# A helical minibinder and its contacts with a diatom globin

The starting design was a 65-residue minibinder whose two helices lay against a globin domain-containing protein from Bacillariophycidae.

Target sequence: MVNEMNYATISHVMEDWESVKRTKDYEKVAGTKLFRRLFDKCPQAKLLFGFPIDIDVDSPELLQSKRFVAQAIYFWNMIDTSLNMLGPDIELLTEIMTELGAKHVVYGVKPDMFPIMGEALFWTLSEMLGDKFKDENEKAWKETYDALSADMIRAMVKK

Starting design: RRRMSARELRELVDAMARFFDEMWERAKEVERENGGPNPELRMFVQLLAIGVSIFLALYYALARQ

The binder's second helix supplied a long hydrophobic face, on which Phe44, Leu47, Ile50, Ile54 and Phe55 met aromatic and aliphatic side chains of the target. Amid them, binder Ser53 hydrogen-bonded to target His104. The first helix covered target Met78, Ile96 and Tyr107, and formed salt bridges from binder Arg10 and Asp21 to target Glu99 and Lys103, respectively.

All structures and outcomes described here were computed, not measured. Each mutant was compared with the parent sequence, meaning the best design up to that point.

1. With Arg64Ser installed, the design was predicted to be an equivalent binder, and the parent sequence stood. Near the end of the second helix, the arginine had hydrogen-bonded to target Asn3, whereas the serine only grazed target Ile90. That peripheral hydrogen bond appeared to be worth little.

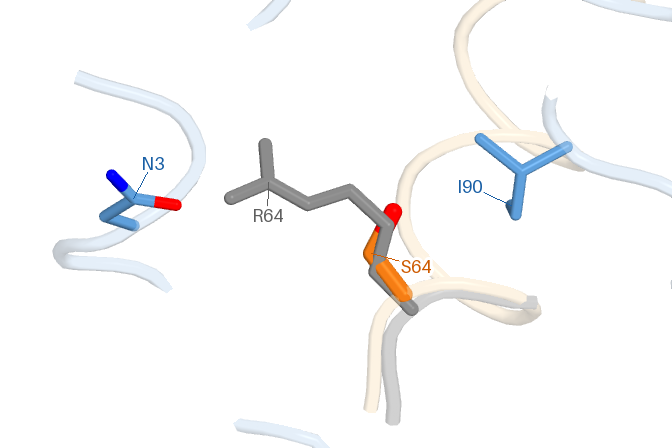
Arg64Ser, with the old side chain in gray, the new one in orange, and target Asn3 and Ile90 in blue. Here and below, any dashes link polar atoms that lie close in one sampled model; the text counts only contacts that most of the models share.

2. When Arg10Ala was introduced, predicted binding stayed about the same, and the substitution was not kept. The first helix lost its salt bridge to target Glu99, and the alanine found no lasting partner. Ion pairs open to water often gain little over their solvated halves, which may explain the indifference.

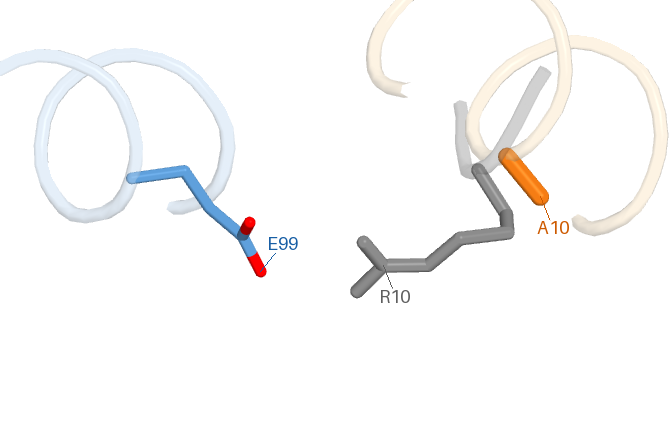
Arg10Ala beside target Glu99.

3. The Tyr59Ala mutant had a higher predicted affinity and became the parent sequence. Late in the second helix, the tyrosine had rested against target Leu83, Gly87 and Leu93, of which the alanine retained only Leu83. Binder Leu12 and Leu56 now reached target Met85, and Leu56 also met target Ser82, although binder Leu58 left target Met14. Removing the bulky ring probably let neighboring side chains settle closer to the target.

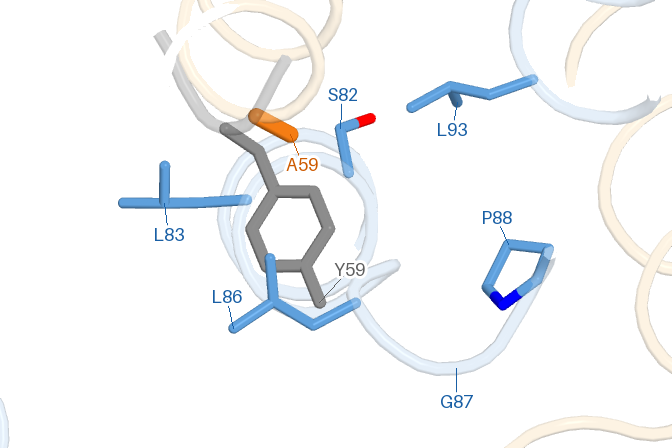
Tyr59Ala among target Ser82, Leu83, Gly87 and Leu93.

4. Carrying Met43Ala, the binder was expected to hold the target about as strongly, and the methionine was retained. Early in the second helix, it had touched target Cys42 and Met113, while the alanine scarcely reached Cys42. Binder Phe55 also lost contact with target Trp141. Neither loss seemed important to the interface.

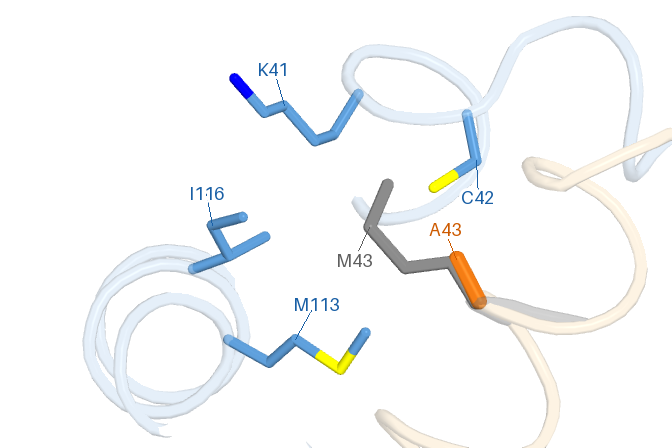
Met43Ala near target Lys41, Cys42, Met113 and Ile116.

5. With Val52Ile and Leu58Val installed in the second helix, the design was predicted to be an inferior binder and was set aside. Binder Ile52 kept the valine's contacts with target Phe75 and Met78 and added Ile79. Binder Leu58 had leaned on target Leu83 and Leu148, but the shorter valine merely brushed target Ile10, Met14 and Leu148, the last of which now met binder Ala57. Crowding at position 52, looser packing at 58 or valine's modest helix propensity could each have been responsible, since neither substitution was tried alone.

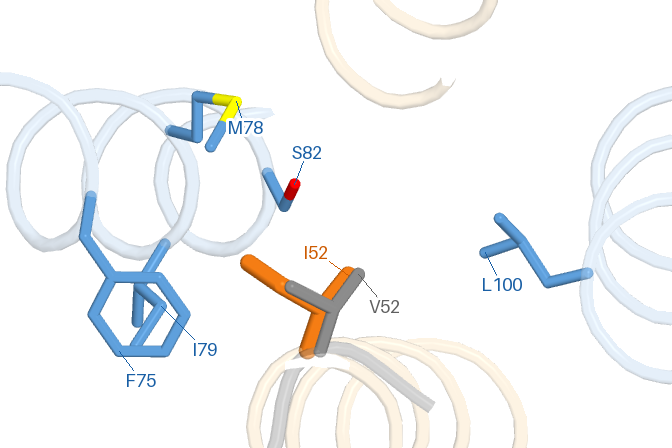
Val52Ile among target Phe75, Met78, Ile79 and Leu100.

6. When Ile50Tyr and Ser53Ile were introduced, predicted binding weakened greatly, and both were discarded. In the middle of the second helix, Ile50 had fitted among target Val109, Met113, Phe114 and Met117, whereas the tyrosine met only target Phe114 and Met152. Binder Ile53 touched target Met97, Val106 and Met152 but could not replace the serine's hydrogen bond to target His104. Contacts also shifted along the first helix, where binder Phe20 left target Tyr107. An oversized ring in a hydrophobic pocket and a histidine deprived of a polar partner were both plausible causes.

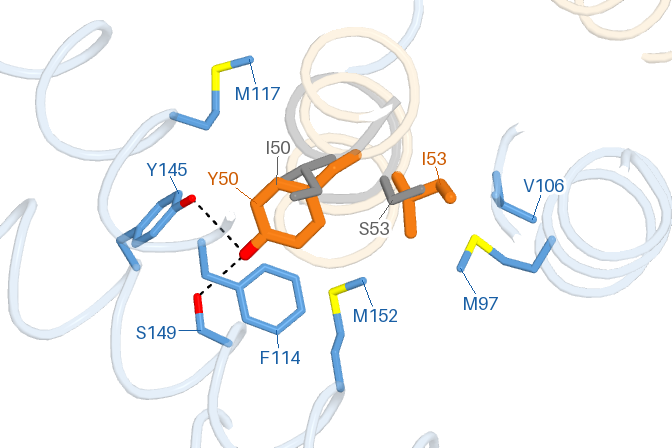
Ile50Tyr and Ser53Ile with target Met97, Val106, Phe114, Met117 and Met152.

7. For Phe20Leu, computed affinity was higher, and this mutant became the parent sequence. The leucine lay against target Tyr107, just as the phenylalanine had. Elsewhere on the first helix, binder Leu9 gained target Leu93, and binder Leu12 exchanged target Met85 for Met78 and Ser82. Binder Met43 and Phe55 lost target Met113 and Trp141, respectively. The smaller side chain may have allowed the first helix to seat more comfortably.

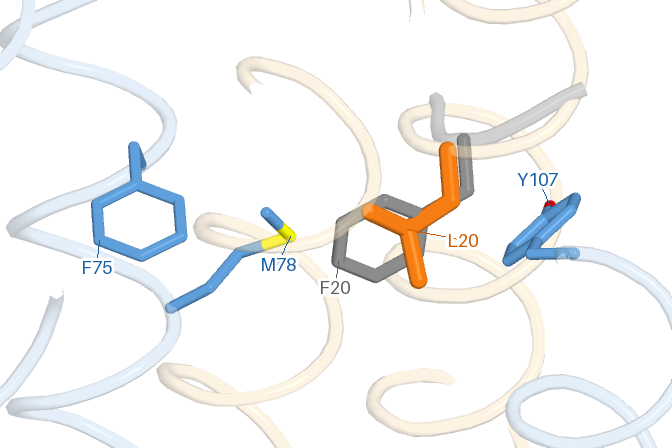
Phe20Leu near target Phe75, Met78 and Tyr107.

8. Altered by Leu41Ala, the binder was predicted to bind about as strongly, so the parent sequence was unchanged. Near the start of the second helix, the leucine had covered target Ala45 and Leu48, and the alanine kept only the latter. Binder Asn38 lost its hold on target Gln44. A new hydrogen bond from binder Arg26 to the backbone of target Leu47, and renewed contact between binder Met43 and target Met113, may have compensated.

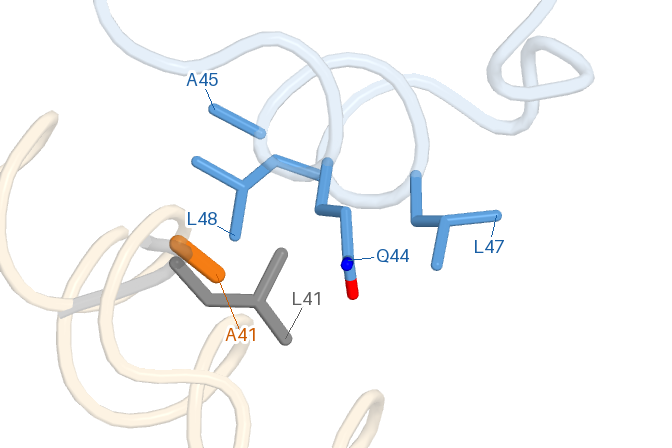
Leu41Ala beside target Gln44, Ala45, Leu47 and Leu48.

9. With Ala6Gly and Asn34His installed, the design was modelled as an equivalent binder, and neither was kept. In the first helix, glycine skimmed target Leu92 as lightly as alanine had. In the connecting loop, histidine made fuller contact with target Leu47 than asparagine had, and binder Arg10 also reached target Ile96. These additions seemed too marginal to matter.

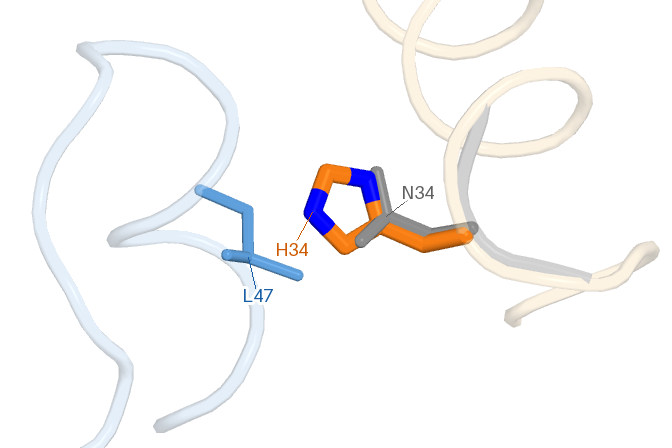
Asn34His beside target Leu47.

10. When Ala6Leu was introduced, computed binding hardly changed, and the alanine stayed. The longer side chain turned a glancing contact with target Leu92 into a full one, and binder Ala59 gained target Leu83 and Met85. However, binder Leu9 lost target Leu92, suggesting that one leucine had simply taken over from another.

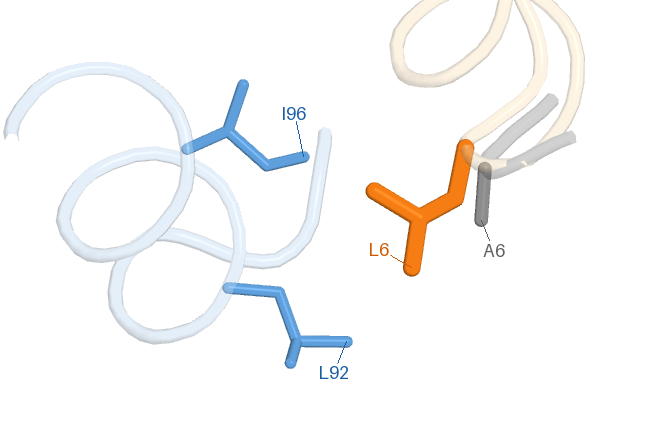
Ala6Leu near target Leu92 and Ile96.

11. The predicted affinity of the Arg3Ile mutant was similar to that of the parent sequence, which was retained. In the binder's N-terminal loop, the arginine had only just reached target Leu86 and Gly87, while the isoleucine settled against Leu86. A hydrophobic contact between two loops may have been too exposed or mobile to contribute much.

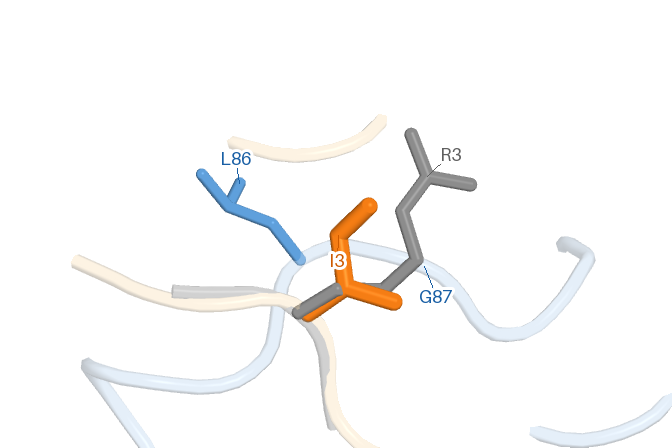
Arg3Ile beside target Leu86 and Gly87.

12. Bearing Ile54Val, the binder was expected to bind about as tightly, and the substitution was not adopted. This second-helix position kept target Tyr145 and Leu148 and traded target Met152 for Phe114, while binder Arg3 gained target Leu86. The site apparently accepted either β-branched hydrophobic residue.

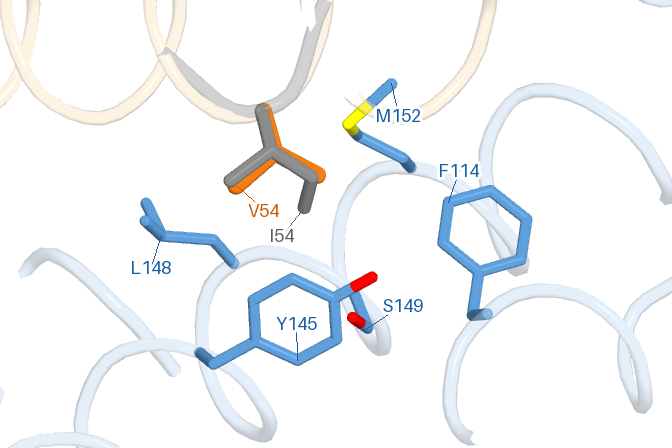
Ile54Val among target Phe114, Tyr145, Leu148 and Met152.

13. With Asp21Glu and Arg26Asn installed in the first helix, the design was predicted to be a comparable binder, and the parent sequence stood. Binder Asp21 had formed a salt bridge with target Lys103 and hydrogen bonds with target Tyr107, whereas the glutamate only grazed Tyr107, which binder Ala49 also left. Binder Asn26 preserved the hydrogen bond to the backbone of target Leu48, but gave up the arginine's packing there and its proximity to the like-charged target Arg67. Relief of that repulsion may have offset the losses, or all these interactions may have been minor.

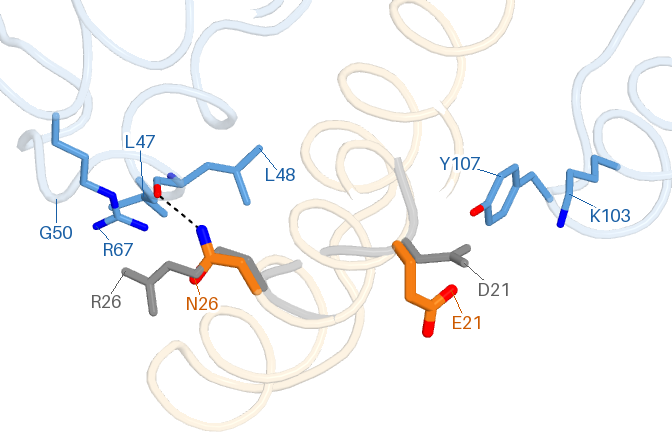
Asp21Glu and Arg26Asn with target Leu48, Arg67, Lys103 and Tyr107.

14. When Val13Gly and Tyr60Arg were introduced, predicted binding improved, and both entered the parent sequence. In the first helix, Val13 had pressed against target Ile96 and Leu100, which the glycine hardly reached. In the second, Arg60 kept the tyrosine's contacts with target Ile90 and Leu93, added target Met97 and hydrogen-bonded to target Thr94. Binder Met16 gained target Leu100, binder Leu20 gained a backbone hydrogen bond with target Tyr107, and binder Leu56 moved from target Leu100 to Leu93. Either a closer approach of the first helix or the arginine's long stem and polar tip could have helped; this mutant alone could not distinguish them.

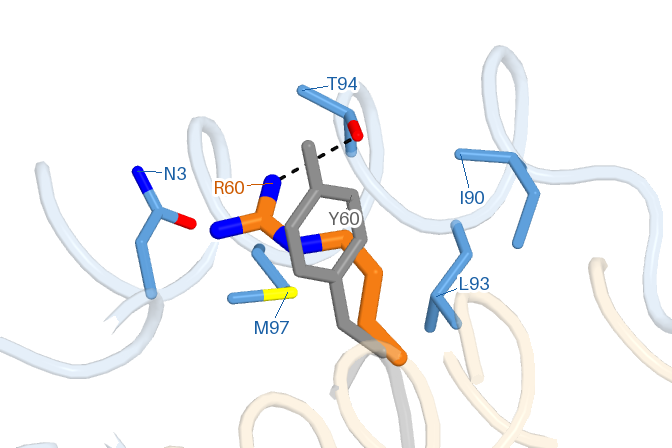
Tyr60Arg among target Ile90, Leu93, Thr94 and Met97.

15. For the reversion Arg60Tyr, computed affinity was similar, and the arginine remained. The tyrosine lay against target Leu93 and Met97 but lacked the contact with target Ile90 and the hydrogen bond to target Thr94, while binder Arg10 gained target Leu92. The arginine thus seemed dispensable, which pointed indirectly to Val13Gly as the larger contributor to the preceding improvement.

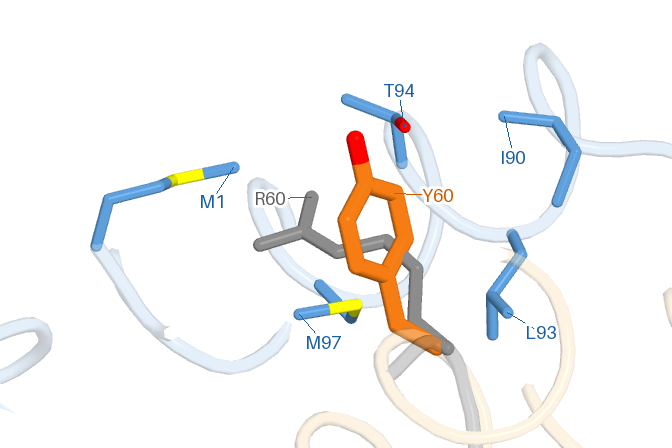
Arg60Tyr among target Ile90, Leu93, Thr94 and Met97.

16. Modified by Ala6Ile, the binder was predicted to bind about as strongly, and the substitution was dropped. The isoleucine rested on target Leu92, which the alanine had only skimmed, and no other contacts changed. With glycine, leucine and isoleucine all comparable to alanine, binder position 6 appeared largely indifferent to size.

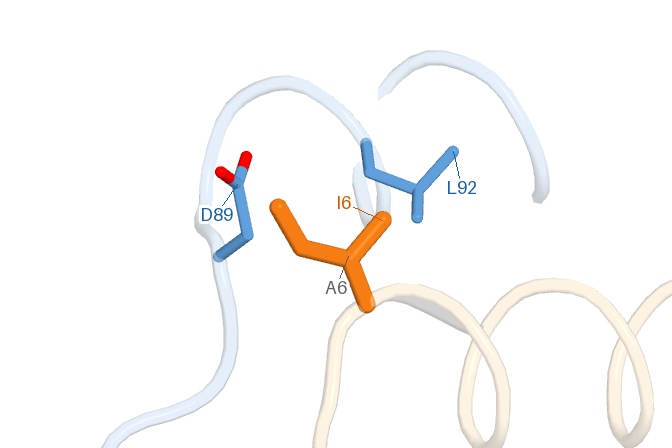
Ala6Ile near target Asp89 and Leu92.

17. With Met16Ile installed, the design was again computed to be an equivalent binder, and the methionine was kept. Both side chains reached from the first helix to target Met78 and Leu100, although in the mutant binder Leu12 lost target Met78 and binder Met23 lost target Phe49. Hydrophobic character may have mattered more here than exact shape.

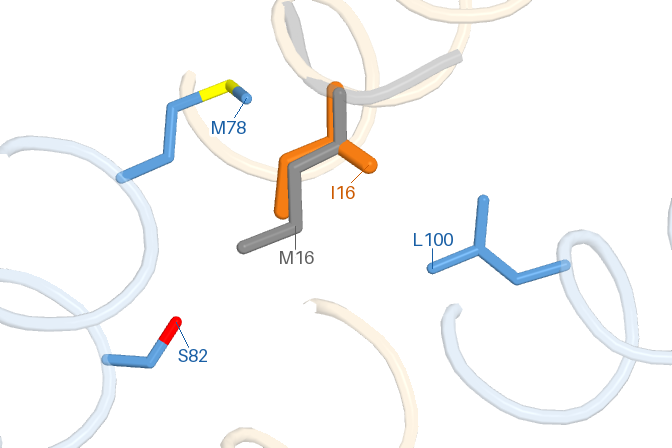
Met16Ile near target Met78, Ser82 and Leu100.

18. When Trp24Phe was introduced, predicted binding stayed about the same, and the tryptophan was retained. Either ring on the first helix lay against target Tyr107. Binder Ala17 gained target Lys103 and binder Gln46 drew against target Tyr107 and Gly108, while binder Leu20 lost its backbone hydrogen bond with Tyr107 and binder Met43 left target Cys42. The smaller aromatic ring seemed sufficient.

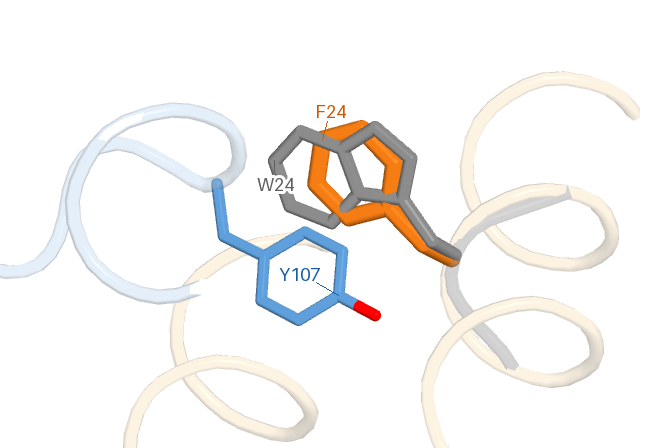
Trp24Phe beside target Tyr107.

The best design overall was mutant 14, which combined Val13Gly, Phe20Leu, Tyr59Ala and Tyr60Arg. It ranked far above the starting design in the predictions, and its interface was modelled with confidence.

Final design: RRRMSARELRELGDAMARFLDEMWERAKEVERENGGPNPELRMFVQLLAIGVSIFLALARALARQ

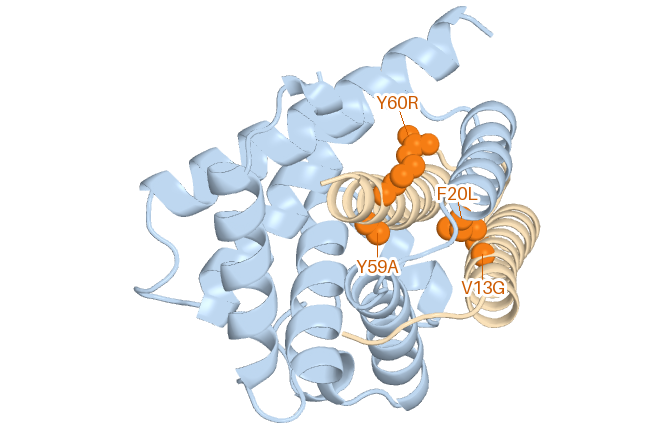
The final complex, with the target in pale blue, the binder in pale orange and the side chains that differ from the start as orange spheres.

The predictions favored a binder anchored by a hydrophobic second helix. Binder Phe44 sat among target Phe35, Leu38, Phe39 and Phe49, binder Leu47 and Ile50 offered aliphatic surfaces to target Met113 and Met117, and binder Phe55 reached target Trp17 and Leu121. Position 54 accepted isoleucine or valine, and the small, polar Ser53 partnered target His104. On the binder's first helix, the preference was for methionine or isoleucine at 16, leucine over phenylalanine at 20, and either tested aromatic ring at 24. Less bulk was also favored at binder position 59 and probably at 13, while arginine and tyrosine both served at 60.

The combinations to avoid, according to the predictions, lay in the second helix: Val52Ile with Leu58Val and, above all, Ile50Tyr with Ser53Ile. Extra hydrophobic contact at binder positions 3 and 6 brought no clear benefit, and the polar contacts at 10 and 64 could each be spared. The modelled gains came with a preserved core and smaller side chains at selected positions around it.